Biochemist: What surface does this nanobody cover on its target, a carrier domain-containing protein from Burkholderiales?

Target: MTTVHTQGIEQLRHWLESRNKEGVEITDDLDLIEARLVDSLSFVEFIYIISEASGQEVDPENLDLEKLKTLRAIAQTYF

Starting nanobody: QVQLVESGGGLVQAGGSLRLSCAASERISSINPMGWFRQAPGKEREFVAAINEVIADGDYADSVKGRFTISRDNNKNTISLQMNSLKPEDTAVYYCAARKGLGYDIASGEGLHWGQGTQVTVSS

Predicted structure:
Amino acid sequence: MTTVHTQGIEQLRHWLESRNKEGVEITDDLDLIEARLVDSLSFVEFIYIISEASGQEVDPENLDLEKLKTLRAIAQTYF
Amino acid sequence: QVQLVESGGGLVQAGGSLRLSCAASERISSINPMGWFRQAPGKEREFVAAINEVIADGDYADSVKGRFTISRDNNKNTISLQMNSLKPEDTAVYYCAARKGLGYDIASGEGLHWGQGTQVTVSS
Repeated sequence: MTTVHTQGIEQLRHWLESRNKEGVEITDDLDLIEARLVDSLSFVEFIYIISEASGQEVDPENLDLEKLKTLRAIAQTYF
Repeated sequence: QVQLVESGGGLVQAGGSLRLSCAASERISSINPMGWFRQAPGKEREFVAAINEVIADGDYADSVKGRFTISRDNNKNTISLQMNSLKPEDTAVYYCAARKGLGYDIASGEGLHWGQGTQVTVSS
């Protein structure tokens, strides 16, 4: 039985890897914004994927960026 | 419905500076980017710089990194582009662009609202 949580976070990892032009290792603690895997152009898509994959509504007007910088923080906050 | 109005273009000598401004007629959501593209004669429109309210640093095309700085004044729905060390190759019509809406999977350049453009001419 495949869990929705496992599939959800893997959707986000796949999207991040598609943007990984420099081939950096995407660990759970990598700062995704500092690594430029998420930038101002892709930020809305990033939020949308988190919302879709987790099934939770992410309020774009009330975001805590520190909870969005790493996969670990995203998993703890939304998954 | 969103209207974008550019200003600040003009003629400048190589090595000089210009500051462009773009005002939006309504608030753009904090996660949606506003930015600049440019089109030189005979060339396709190309990305220059973008910024949103959440990520403090702007995003830049390689050709302008270190010379151009984008900033956003959220209280006035305005972005600015400080252009320093201008080169004749920077000559183009500069277009303000903004994304509006919350749909995902809109590629860069798609789903953008555009201004009318402002001419920047850099003479040697």

Structural biologist: It covers helices and loops where hydrophobic target residues, including L41, F43 and V44, lie near polar D39, S40 and E61. All structures and outcomes here are computed predictions about the interface, not measurements.

Biochemist: In the binder's CDR1, S30 hydrogen-bonds with target P60 and E61, and I31 rests on target F43, V44 and P60. In CDR2, V54 meets target F43 and L65. With S30E, I31L and V54W, would you predict a stronger or weaker binder?

Structural biologist: Much weaker, with no reliable pose. Tryptophan may be too bulky, or glutamate may repel target E61.

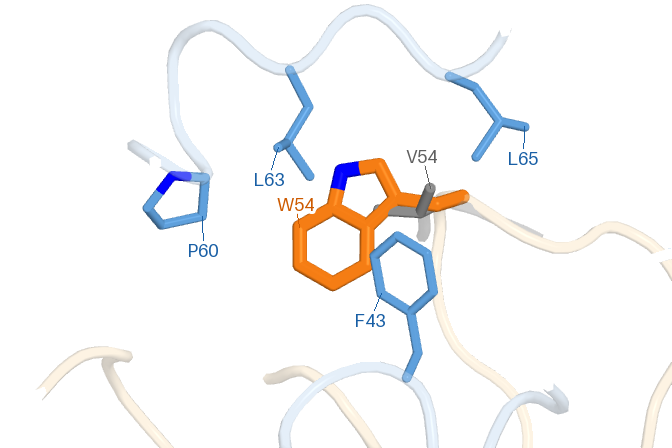
V54W near target F43 and L65, with the old side chain gray, the new one orange and target residues blue. Only one of the repeated predictions is pictured each time, with dashes for its possible hydrogen bonds; some don't hold up in repeat predictions, and the text doesn't count them.

Biochemist: Binder N52 touches target S40, and I55 touches target I33, D39 and F43. What do S30F, N52Y and I55T do to predicted affinity?

Structural biologist: They lower it sharply, leaving the pose uncertain. Tyrosine might crowd target S40, while threonine offers less hydrophobic surface than isoleucine.

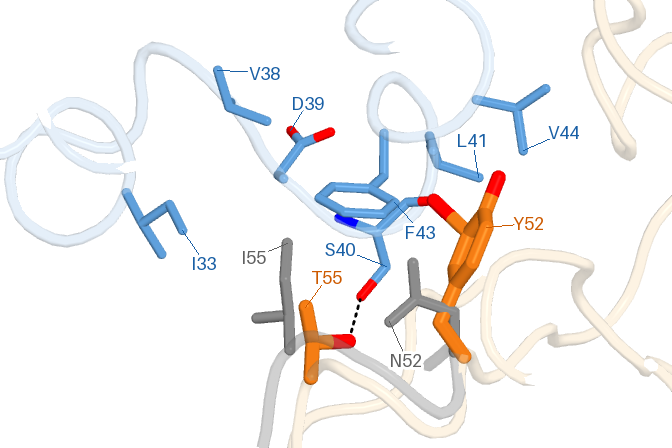
I55T and N52Y near target I33, S40 and F43.

Biochemist: In CDR2, I51 grazes target S40 and D57 has no stable partner. How do I51K, N52A and D57F affect modelled binding strength?

Structural biologist: It increases greatly, making this the working design. F57 lies against target I33, R36 and D39, and the backbones of A52 and F57 hydrogen-bond to target S40, although binder A50 loses its bond there. A smaller residue at 52 and a ring at 57 may seat the loop better, but their effects aren't separated.

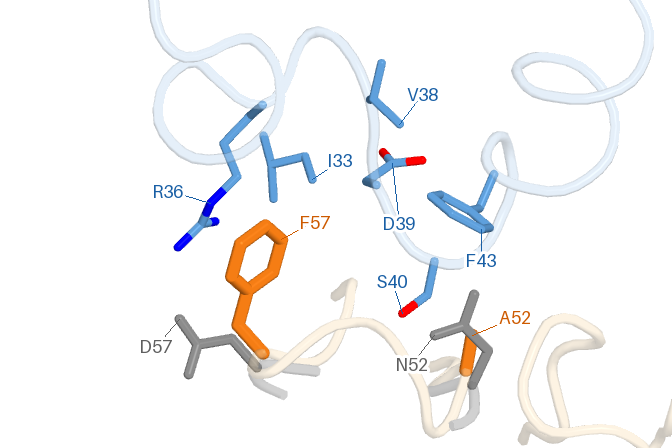
D57F and N52A near target I33, R36, D39 and S40.

Biochemist: Binder S29 now lacks a lasting contact, P33 brushes target S40, and I55 meets target I33, S40 and F43. Would you expect S29Y, P33N and I55T to make a stronger or weaker binder?

Structural biologist: Far weaker, without a dependable pose. I55T is again a suspect, though never tested alone.

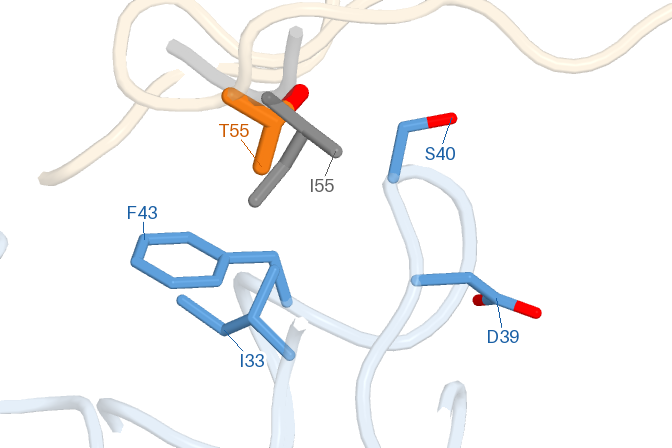
I55T near target I33, S40 and F43.

Biochemist: In CDR2, D59 hydrogen-bonds to the backbone of target S40 and L41, close to the like charge of target D39. Tell me what S29P, P33I and D59E do to predicted affinity.

Structural biologist: They lower it. The new isoleucine contacts target S40 and L41, but E59 loses both hydrogen bonds, and binder F47 and A50 leave target L41. Glutamate is probably too long for that backbone site.

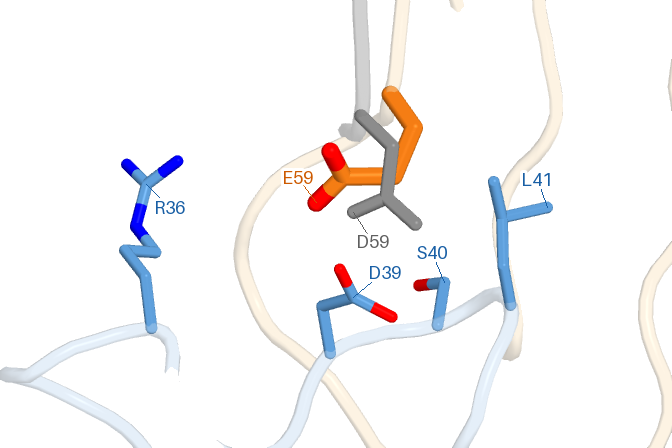
D59E near target D39, S40 and L41.

Biochemist: Binder S30 now only skims target P60. In CDR3, R99 has no regular partner and L102 touches target V44. What is the computed impact of S30R, R99A and L102R on binding strength?

Structural biologist: It increases, and all three join the working design. R30 bonds to the backbone of target P60 and leans on target E61. R102 lies along target V44 and Y48 and forms salt bridges with target E45 and E52, while A99 stays unengaged. Long, positive side chains plausibly suit these acidic edges.

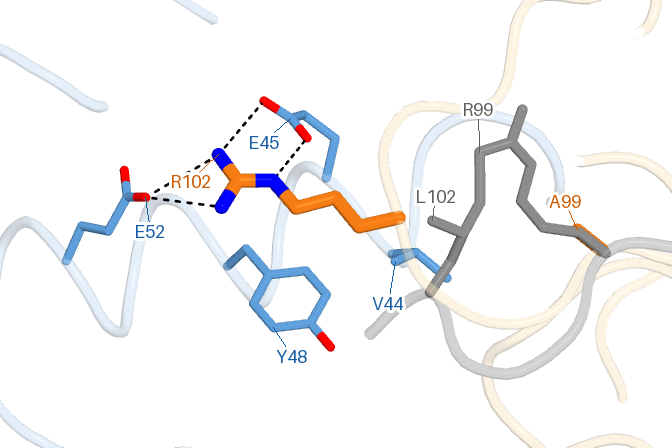
L102R and R99A with target V44, E45, Y48 and E52.

Biochemist: Binder K51 and F57 scarcely reach target S40 in this model, while I55 keeps its contacts. With K51Y, I55L and F57S, is the prediction stronger or weaker?

Structural biologist: Much weaker. L55 adds target D39 and L65, but S57 makes no lasting contact, A52 loses its bond to target S40, and D59 its bond to target L41. Extra packing may not compensate for a disturbed loop.

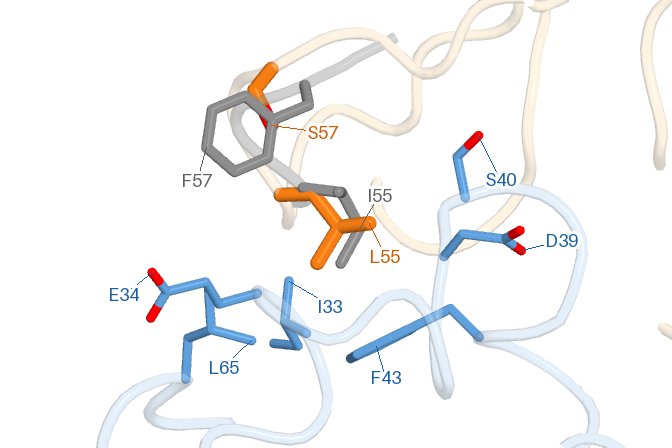
I55L and F57S with target I33, S40, F43 and L65.

Biochemist: Binder P33 rests on target L41, D59 holds the target backbone, and R102 has its salt bridges. What do P33Q, D59S and R102L do to expected affinity?

Structural biologist: They lower it greatly, and no trustworthy pose emerges. Removing two polar anchors together could explain that.

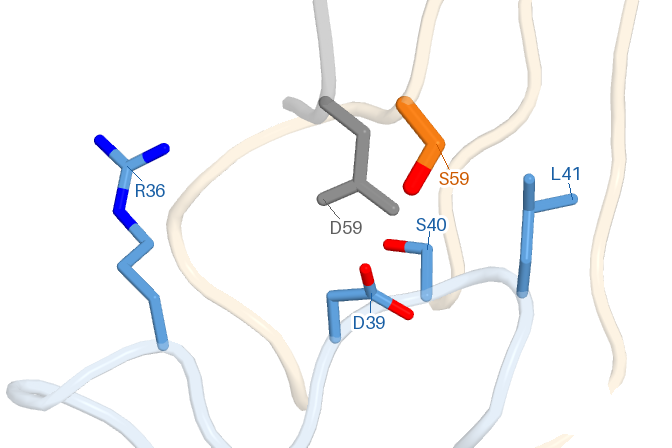
D59S near target D39, S40 and L41.

Biochemist: Binder R30 engages target P60 and E61, F57 grazes target S40, and G58 has no firm contact. Identify the predicted impact of R30K, F57D and G58R.

Structural biologist: Modelled binding strength falls steeply. Yet K30 bonds to the backbone of target E61, and D57 forms a salt bridge with target R36, which R58 brushes. These contacts don't explain the loss.

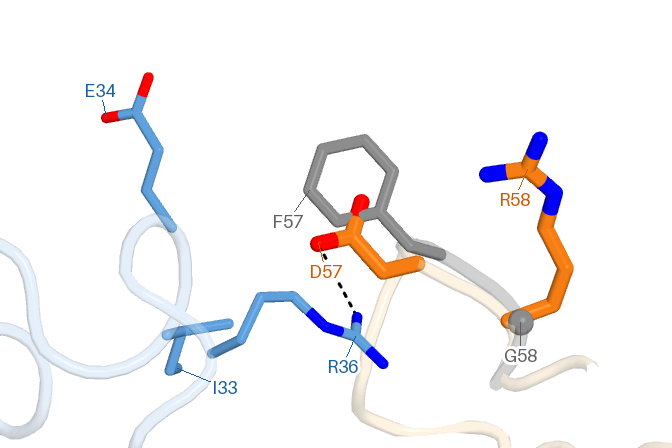
F57D and G58R near target I33, E34 and R36.

Biochemist: Binder S29 lightly touches target P60 and E61, with P33 and D59 placed as before. Would you predict a stronger or weaker binder from S29K, P33R and D59G?

Structural biologist: Far weaker, with no settled pose. Glycine cannot supply aspartate's side-chain hydrogen bonds, and arginine may crowd target L41.

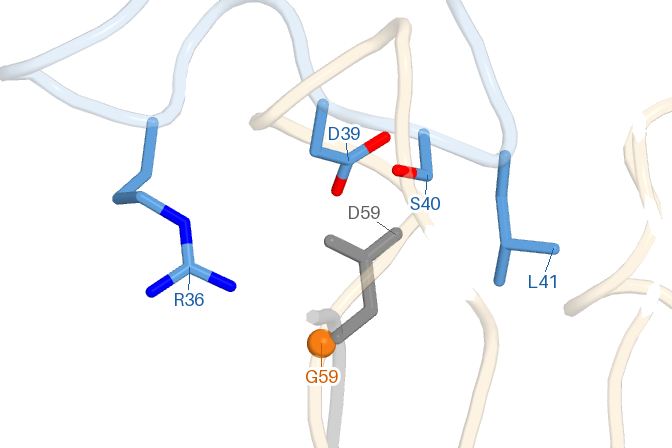
D59G, laid onto the earlier design's pose, near target D39, S40 and L41.

Biochemist: Take binder F57, G58 and D59 together, of which only D59 is closely engaged. What do F57M, G58V and D59K do to computed affinity?

Structural biologist: They lower it substantially. M57 meets target R36 and bonds through its backbone to target S40, which V58 skims. K59 keeps only its contact with target L41, so the lost hydrogen bonds may outweigh any relief from charge repulsion.

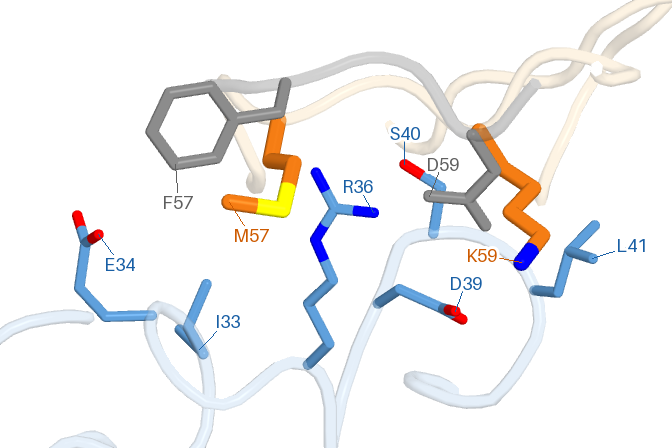
F57M and D59K near target R36, S40 and L41.

Biochemist: In CDR3, I106 touches target L41, while R30 and I55 keep their partners. How do R30K, I55S and I106D affect predicted binding strength?

Structural biologist: It decreases sharply. K30 gains a salt bridge with target E61, but S55 trades its packing for a hydrogen bond to target S40, and D106 puts a charge against target L41. Both isoleucine sites probably prefer nonpolar residues.

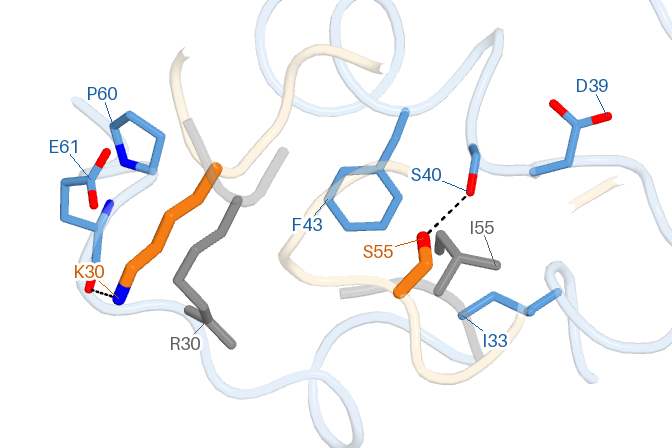
I55S and R30K near target I33, S40, F43 and E61.

Biochemist: Binder V54 contacts target F43, G103 has no stable partner, and Y104 grazes target L41. With V54I, G103S and Y104F, do you expect a stronger or weaker binder?

Structural biologist: Stronger, and this becomes the working design. I54 reaches target F43, L63 and L65, F104 settles on target V44, and S103 stays unengaged. R30 adds a bond to the backbone of target L63, though R102 loses its bridge to target E45. Fuller hydrophobic packing is the likely benefit.

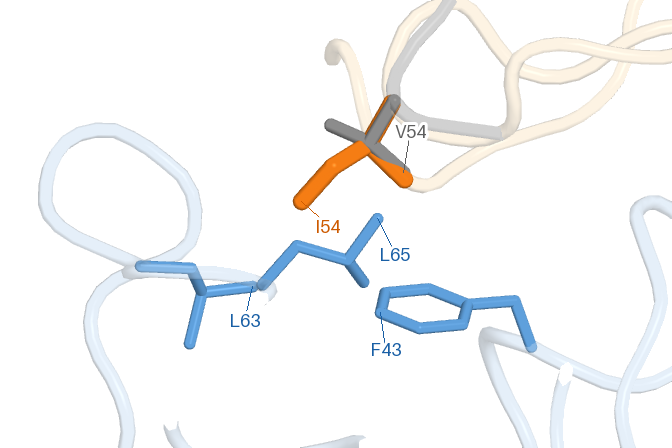
V54I near target F43, L63 and L65.

Biochemist: Binder A50, R102 and F104 now rest on target L41, Y48 and V44, respectively. Tell me what A50S, R102Y and F104S do to modelled affinity.

Structural biologist: They lower it greatly. S50 stays on target L41, and Y102 reaches target I47, Y48 and V58, but S104 only brushes target E45. Binder I106 shifts from target L41 to V44, suggesting that this hydrophobic patch is less well covered.

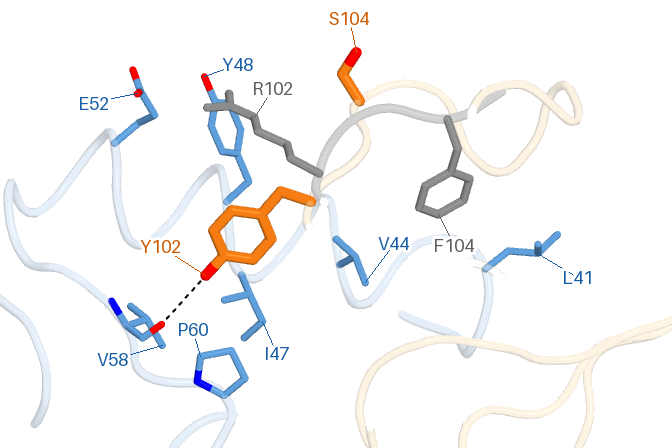
R102Y and F104S with target L41, V44, I47 and Y48.

Biochemist: Binder R30 bonds to target P60 and L63, while I31 and I54 both touch target F43. What is the expected impact of R30Y, I31R and I54L on binding strength?

Structural biologist: It drops steeply. Y30 loses both hydrogen bonds, R31 loses target V44, and L54 loses target L65. Placing a charge beside target F43 may add to the cost.

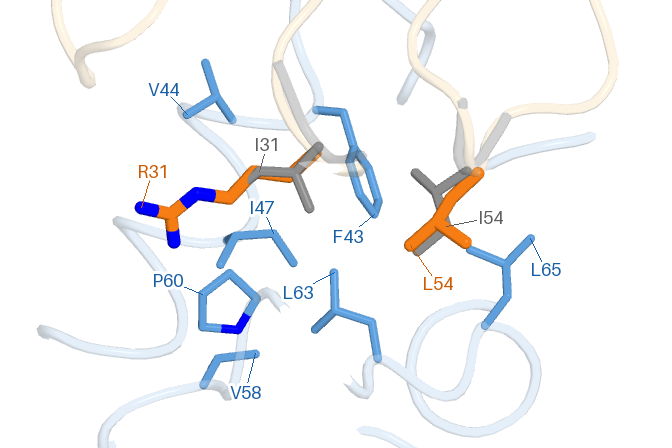
I31R and I54L near target F43, V44, P60 and L65.

Biochemist: Binder I31 covers target F43, V44 and P60, D59 retains its hydrogen bonds, and G101 skims target V44. With I31T, D59R and G101V, is the prediction stronger or weaker?

Structural biologist: Weaker. T31 exchanges target V44 for I47, and V101 remains peripheral. R59 forms a salt bridge with target D39 but loses the bonds to the target backbone, which may matter more.

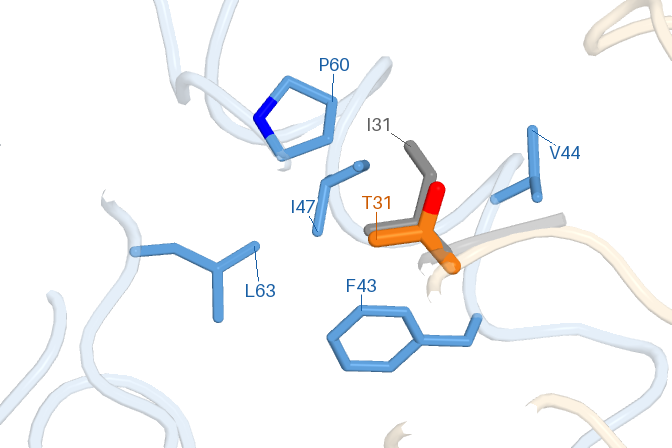
I31T near target F43, V44, I47 and P60.

Biochemist: Which design is best overall?

Structural biologist: The one combining I51K, N52A and D57F with S30R, R99A and L102R, then V54I, G103S and Y104F. It is predicted to bind far better than the start, with a confidently modelled interface.

Final nanobody: QVQLVESGGGLVQAGGSLRLSCAASERISRINPMGWFRQAPGKEREFVAAKAEIIAFGDYADSVKGRFTISRDNNKNTISLQMNSLKPEDTAVYYCAAAKGRSFDIASGEGLHWGQGTQVTVSS

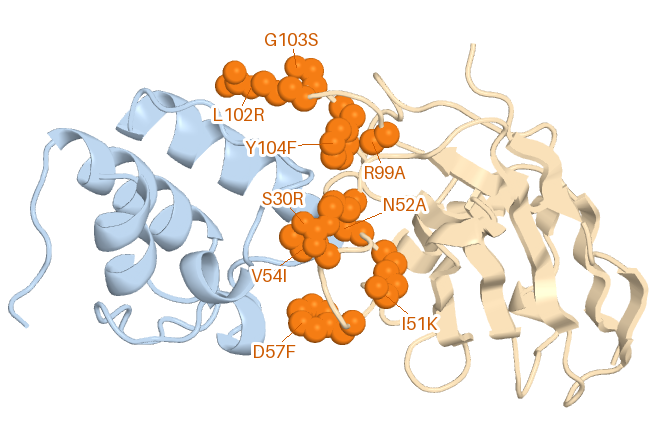
The final complex, with the target pale blue, the binder pale orange and side chains that differ from the start as orange spheres.

Biochemist: So what does this target want from a binder?

Structural biologist: The mutations come in groups, so individual preferences are inferences. The predictions favor hydrophobic cover: binder I31, I54 and I55 around target F43, F104 on target V44, and framework F47, A50 and I106 on target L41. They favor a small residue at binder 52 and an aromatic one at 57, both with backbone bonds to target S40, plus aspartate at 59 bonding to the backbone of target S40 and L41. Arginines suit binder 30, by the target's P60 loop, and 102, on target Y48.

They disfavor polar replacements at the hydrophobic positions, and possibly large rings at binder 52 or 54. Every design replacing binder D59 fares worse, even when it gains a salt bridge.